# A minibinder against a Streptomyces protein, examined change by change

## The starting design

The target is a large polyvalent protein associated domain-containing protein from Streptomyces, or possibly one domain of it. The binder has 65 residues. All structures and binding effects described here are computed, not measured.

Target sequence: MTATMTATACGSQEAGYLALRLPAGTWVRHEGDGIRRIWIAQPCACSLCMSATLLGAPGTHYELRTDDGDMAPLVHVRHTSVVPHLHPDELFRTYPPVLPLPRTAAHLRTLLSARFPGVRFSVRARRGWRLAVSWSGGPLDTEVATVAAPLLADYATPGRRRARPVTVTRFGRATHGTPLVDAITLNRR

Starting binder sequence: MESYIFEVDGVTVEVEIEDLDPEINIIVEDKYGRHEIVELPKEILKIKSPEELARIYAKKYNENQ

In silico complex, binder last:
């Protein structure tokens, strides 16, 4: 039996994906910027993005501004073209980003194993910021969904509330960030 | 599940192998929290080792950034 949990999208849940990973106000670098200036990112509010928002599409672009306004803002910047400015350790302290998806998968696996001891869970990262959870026997999909639900992003709430950041250590590397995803598939076999 | 992890060209590459999954995951993660997931048929392991796969996909990741 397969069930799909989906992040709450602004106006459209079926088109939801977690494209804007960085909190508004995050200091970033723009990889396409030959000047390599430090920018402040926020969701893009250009007419194209506002039209997409009114139609319920999730945001995929940032607007980048300088702190002192000494340059014109960069509008409609694809989210994949920006990176956090701070070193990962400094970002951990100041602006914990959304965890990389594989780290979120590990976190969910830990939560499920703690809640349902003796049940073997497979939690795999999938493209599109999705997780796939499968297990045999043990809890019902609704019981697993209760544990997994806090990981679903909520794009519909102004000022977007974040799940509490966590630290995930794998293979000797600790990463701190917010465990958020766009969808979780549950497959009880 | 078996996981092999490699540090290659400034990125971390994990090769995940699950017994009941016909595909393996190759997961590339950089220090900024960006990542890419590649799903390949498990049979590729008869041709290339996890380390060889990690080098290939780290290079592809870095070329696309």
């Amino acid at each position: 039996m397969t069930a799909t949990m989906t992040a709450t999208a602004c106006g459209s849940q079926e088109a939801g994906y977690l494209a804007l990973r960085l909190p508004a106000g995050t200091w970033v670098r723009h990889e396409g910027d030959g000047i390599r200036r430090i920018w402040i990112a926020q969701p893009c509010a250009c007419s194209l993005c506002m039209s997409a928002t009114l139609l319920g599409a999730p945001g995929t672009h940032y607007e980048l501004r300088t702190d002192d306004g000494d340059m014109a803002p960069l509008v409609h910047v694809r989210h994949t073209s920006v990176v956090p400015h701070l070193h990962p350790d400094e970002l951990f302290r100041t602006y914990p980003p959304v965890l990389p998806l594989p780290r979120t998968a590990a976190h969910l696996r830990t939560l499920l194993s703690a809640r349902f001891p003796g049940v073997r869970f497979s939690v795999r990262a999938r493209r599109g910021w999705r997780l796939a959870v499968s297990w045999s026997g043990g809890p019902l999909d609704t019981e697993v969904a209760t544990v997994a639900a806090p990981l679903l992003a909520d794009y519909a709430t102004p000022g977007r509330r974040r799940a509490r950041p966590v630290t995930v250590t794998r293979f000797g590397r600790a990463t701190h960030g917010t465990p958020l995803v766009d969808a979780i598939t549950l497959n009880r076999r | 599940m078996e996981s092999y992890i490699f540090e290659v060209d400034g990125v971390t590459v994990e090769v995940e192998i699950e017994d009941l999954d016909p595909e393996i995951n190759i997961i590339v993660e950089d220090k900024y929290g960006r990542h890419e997931i590649v799903e390949l048929p498990k049979e590729i392991l008869k041709i290339k080792s996890p380390e060889e796969l990690a080098r290939i996909y780290a290079k592809k990741y870095n070329e696309n950034q």

The binder presents a four-stranded face to an arginine-rich surface. From its first two strands, Ile5 and Glu14 rest on target Phe171, Glu14 pairs with Arg170, and Thr12 hydrogen-bonds to Arg173. Asp21, in the next loop, forms salt bridges with target Arg124 and Arg126.

On the third strand, Glu23 and Asn25 hydrogen-bond to target Arg124 and Ala125, Ile27 touches Pro102, and Glu29 pairs with Arg103. On the fourth, His35 lies against target Pro100, Leu101, Pro102 and Trp129, while Ile37 meets Ala125 and Arg127. Each step alters the baseline, meaning the best design so far.

## Step 1: E39A

Where E39A is made, predicted affinity slips, and the baseline stands. Glu39, on the binder's fourth strand, only grazes target Arg126 and Arg127, yet with alanine the binder cannot be placed reliably. Such light contact hardly explains the loss, although the carboxylate may attract these arginines from a distance.

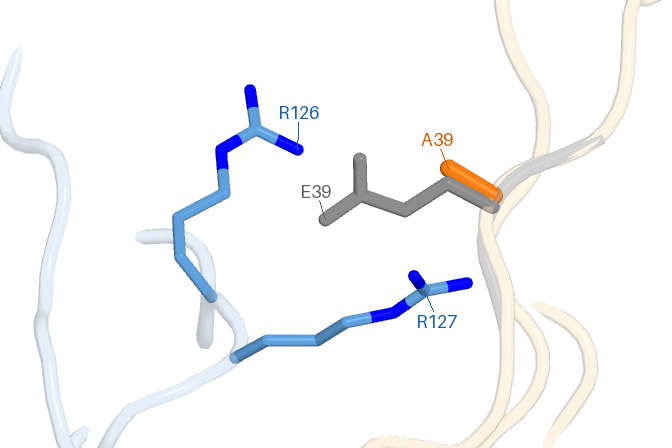
E39A, laid onto the earlier pose beside target Arg126 and Arg127, with the old side chain gray, the new one orange and target residues blue. Here and below, any dashes link polar atoms that lie close in one sampled model; some don't hold up in repeat predictions, and the text doesn't count them.

## Step 2: I37W

The I37W variant is predicted to bind worse than the baseline and is set aside. Ile37, on the fourth strand, sits against target Ala125 and makes a backbone hydrogen bond to Arg127. Tryptophan leaves the pose uncertain, perhaps because its large ring does not fit where the chains approach so closely.

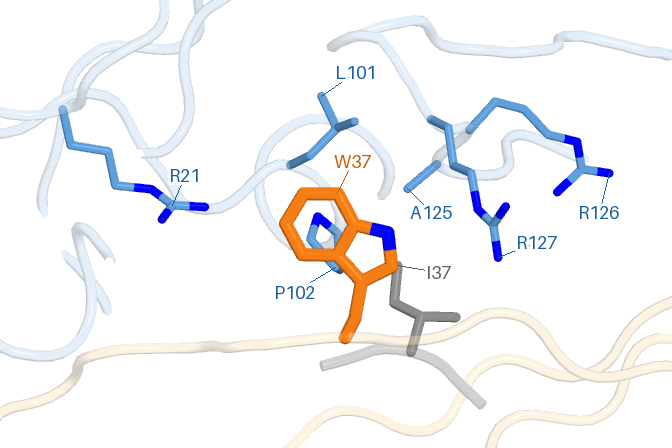
I37W with target Leu101, Pro102, Ala125, Arg126 and Arg127.

## Step 3: E7D

The E7D change spares predicted affinity, and the baseline keeps Glu7. Neither acid makes a lasting target contact from this first-strand position, so shortening the side chain while retaining its charge apparently matters little.

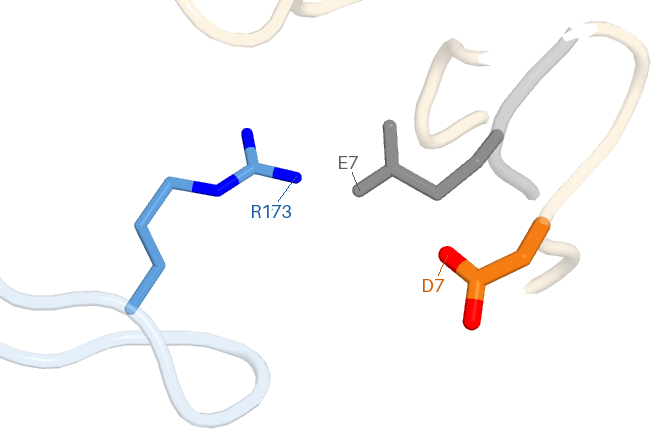
E7D with target Arg173.

## Step 4: G33D

With G33D, modelled affinity climbs, and the variant becomes the baseline. Gly33, on the fourth strand, merely brushes target Pro100. Aspartate forms a salt bridge with Arg173 and both rests on and hydrogen-bonds to Thr175. Binder Glu29 also gains a bridge to Arg173. The benefit plausibly comes from placing a short acid where it reaches a positive charge and a hydroxyl at once.

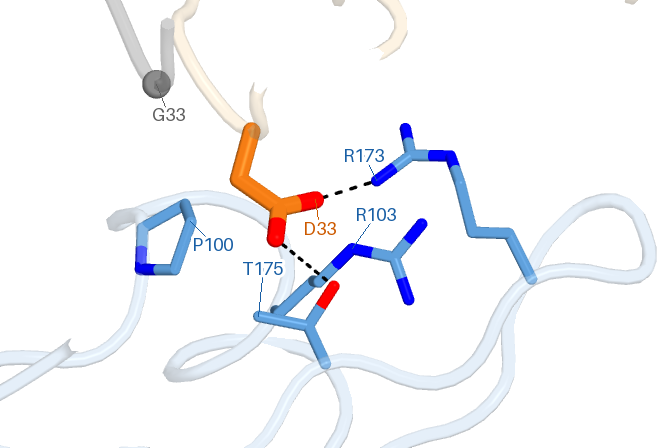
G33D with target Pro100, Arg103, Arg173 and Thr175.

## Step 5: N25R

N25R yields a far worse predicted binder and is discarded. Asn25, on the third strand, lies against target Arg124 and hydrogen-bonds to the backbone of Ala125. With arginine, no dependable pose emerges. A long, positive side chain probably forfeits that bond while being repelled by target Arg124 and Arg126.

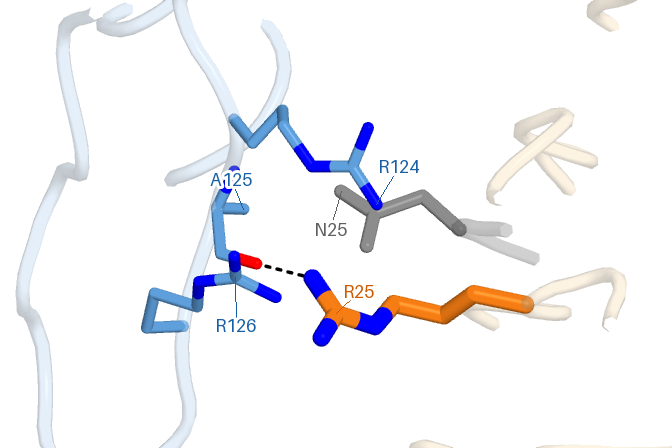
N25R with target Arg124, Ala125 and Arg126.

## Step 6: D21Q

The D21Q change compromises predicted affinity, so Asp21 stays. This loop aspartate bridges target Arg124 and Arg126, whereas neutral glutamine only skims them, along with Ser134 and Arg189. Binder Leu20, Arg34 and Glu39 also lose their packing against target Arg189, Val83 and Arg127, respectively. The charge seems to anchor the loop, and perhaps more of the interface with it.

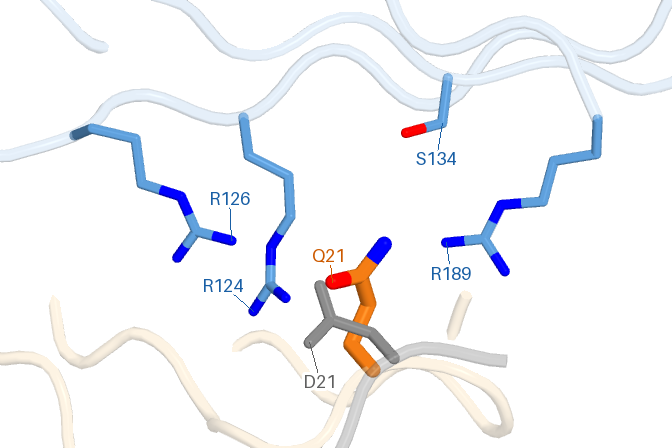
D21Q with target Arg124, Arg126, Ser134 and Arg189.

## Step 7: E16Q

Once E16Q is made, computed affinity rises, and the change is carried forward. Glu16, on the second strand, has a salt bridge and a backbone hydrogen bond with target Arg124, which glutamine scarcely touches. Binder Asn25 and Arg34 lose packing contacts too.

The gains lie at target Arg126, which now forms salt bridges with binder Glu23 and Glu39 and lies against Ile37. Giving up one ion pair may let the binder settle into a better set, so a salt bridge is best judged alongside the rest of the interface.

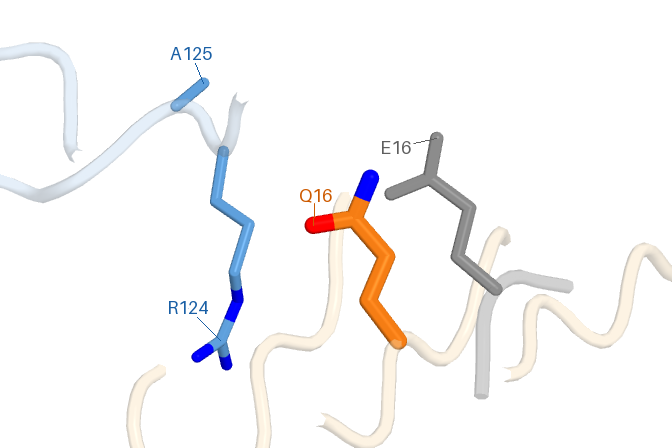
E16Q with target Arg124 and Ala125.

## Step 8: E39Q

The E39Q variant is expected to bind less well than the baseline and is not kept. By now, binder Glu39 lies along target Arg126 and Arg127, pairing with the former and hydrogen-bonding to the backbone of the latter. Glutamine retains only the hydrogen bond. Since the two side chains are similar in size, the missing charge is the likely cause.

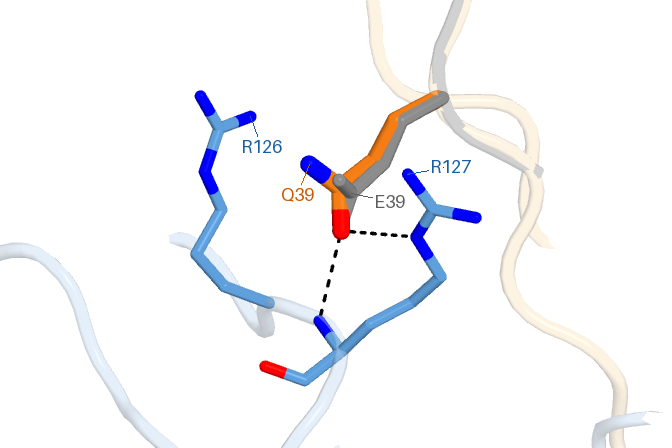
E39Q with target Arg126 and Arg127, the old binder laid onto the new pose.

## Step 9: D21N

D21N weakens predicted binding, leaving the baseline unchanged. Asparagine preserves the shape of the loop aspartate but loses both salt bridges and only grazes target Arg124. The pose shifts: binder Glu14 gains packing on target Phe171, while Glu23 and Ile37 lose their contacts with Arg126. Two amides of different lengths have now fallen short here, which points to the charge.

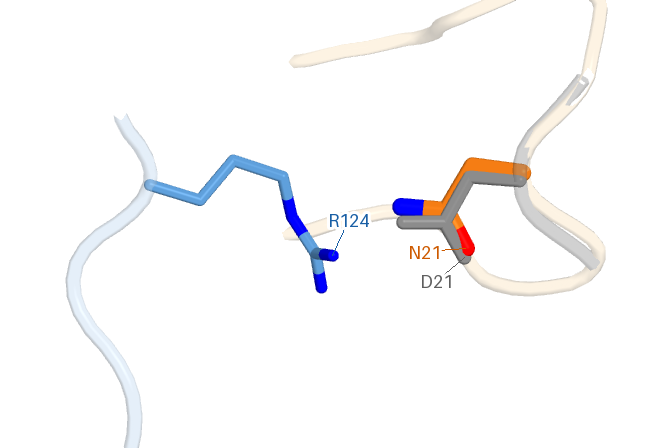
D21N with target Arg124, the old binder laid onto the new pose.

## Step 10: E39D

Where E39D is made, predicted affinity falls, and Glu39 is retained. Aspartate still pairs with target Arg126 but loses the packing on both arginines and the hydrogen bond to the Arg127 backbone. Taken with alanine and glutamine, this suggests that the position needs both negative charge and reach.

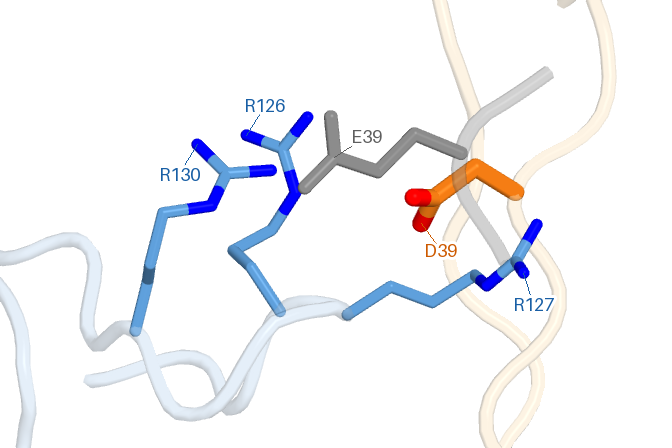
E39D with target Arg126, Arg127 and Arg130.

## Step 11: K31F

The K31F variant is a poorer predicted binder than the baseline and is dropped. Lys31, in the loop between the third and fourth strands, is at the edge of contact with target Arg173. Phenylalanine rests against that arginine, as aromatic rings often do, so the contacts do not explain the loss.

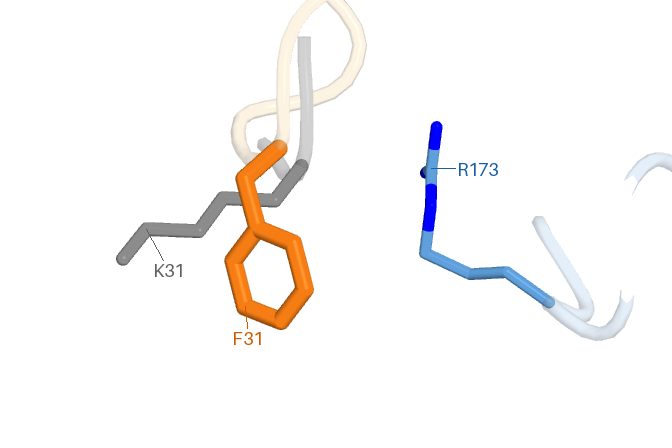
K31F with target Arg173.

## Step 12: D33G

The D33G change sharply reduces predicted affinity, so Asp33 remains. Restoring glycine removes the salt bridge to target Arg173, the hydrogen bond to Thr175 and the packing on Thr175 and Pro100, leaving a faint touch on the proline. Binder Glu23 also loses its bridge to Arg126. This reversal supports the value of Asp33, now with Gln16 present.

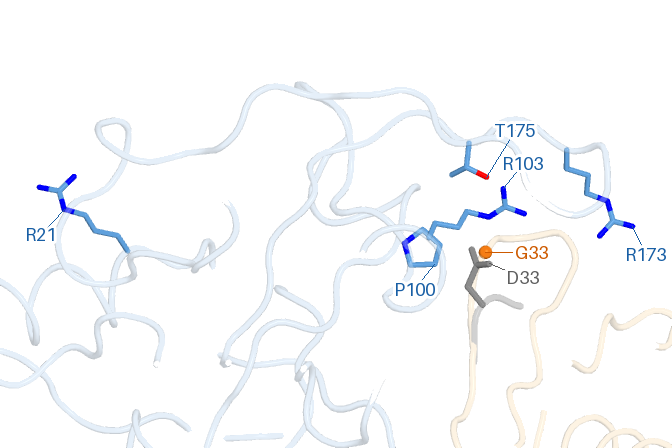
D33G with target Pro100, Arg103, Arg173 and Thr175.

## Step 13: H35F

With H35F, predicted affinity improves, and the variant becomes the baseline. Both rings lie against target Pro100, Leu101, Pro102 and Trp129 from the fourth strand. Phenylalanine lacks histidine's polar nitrogens and probably suits this nonpolar patch better. Nearby, binder Ile37 regains its backbone hydrogen bond to target Arg127.

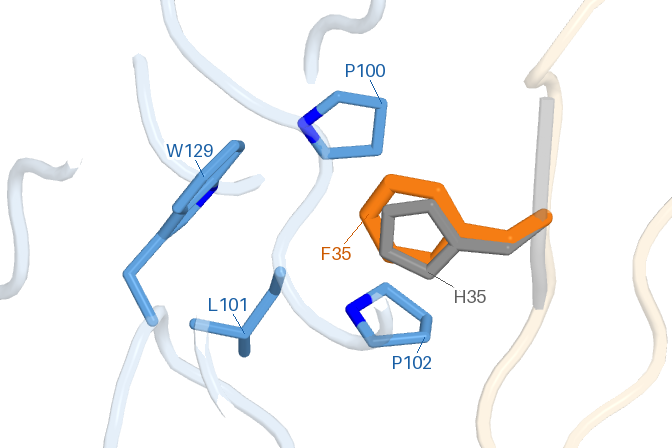
H35F with target Pro100, Leu101, Pro102 and Trp129, the old binder laid onto the new pose.

## Step 14: K31E

The K31E variant is predicted to bind about as well as the baseline and is not adopted. Like lysine, glutamate hardly reaches target Arg173 from this loop, although binder Glu29 gains packing on Pro102. Reversing the charge apparently achieves little when no salt bridge forms.

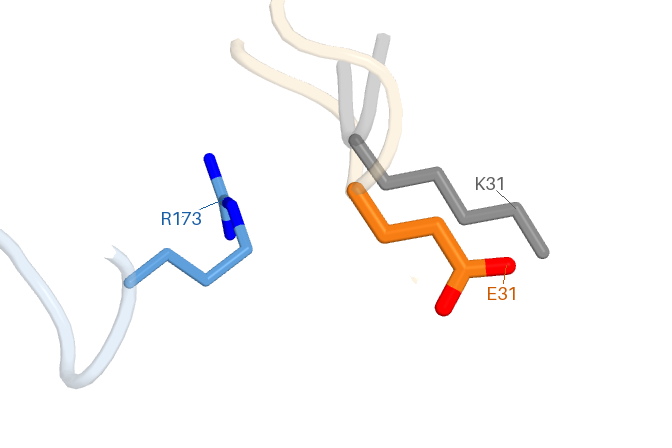
K31E with target Arg173.

## Step 15: D19E

D19E preserves predicted affinity, and the baseline keeps Asp19. This loop residue brushes target Arg189, and the longer glutamate finds no steady partner. The position seems peripheral to the interface.

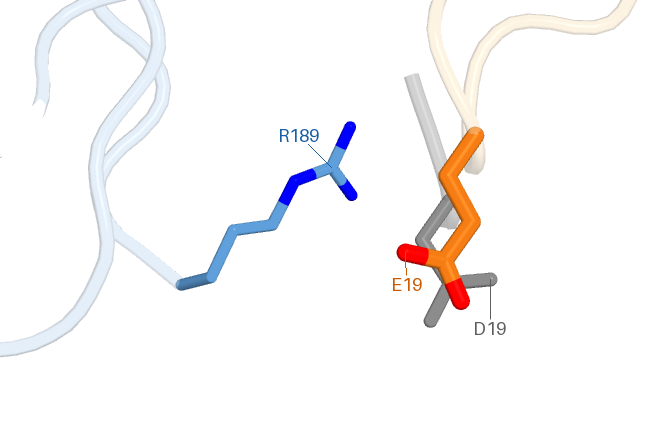
D19E with target Arg189.

## The resulting design

The best design overall is E16Q/G33D/H35F. It is predicted to bind far better than the starting design, and its interface is modelled with confidence.

Final binder sequence: MESYIFEVDGVTVEVQIEDLDPEINIIVEDKYDRFEIVELPKEILKIKSPEELARIYAKKYNENQ

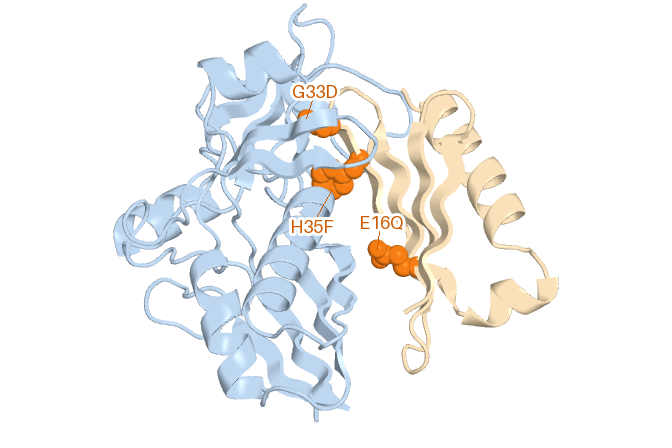
The final complex, with the target pale blue, the binder pale orange and side chains that differ from the start as orange spheres.

## What the target asks of a binder

The predictions favor acids placed precisely against the target's arginines. Binder Asp21 engages Arg124 and Arg126, Asp33 joins Arg173 and Thr175, and Glu39 has the length to reach both Arg126 and the Arg127 backbone. Binder Glu14, Glu23 and Glu29 add further salt bridges, though they were never varied. Negative charge is not favored everywhere: neutral glutamine does better at position 16, where it lies against target Arg124 in the final model, and glutamate adds nothing at 31.

Between the charges, the predictions favor phenylalanine at binder position 35 for the patch of target Pro100, Leu101, Pro102 and Trp129. They also favor the modestly sized Asn25 and Ile37 beside target Ala125. They argue against arginine at 25, tryptophan at 37, phenylalanine at 31, removing the charge at 21, 33 or 39, and shortening Glu39. Peripheral positions 7 and 19 tolerate either acid.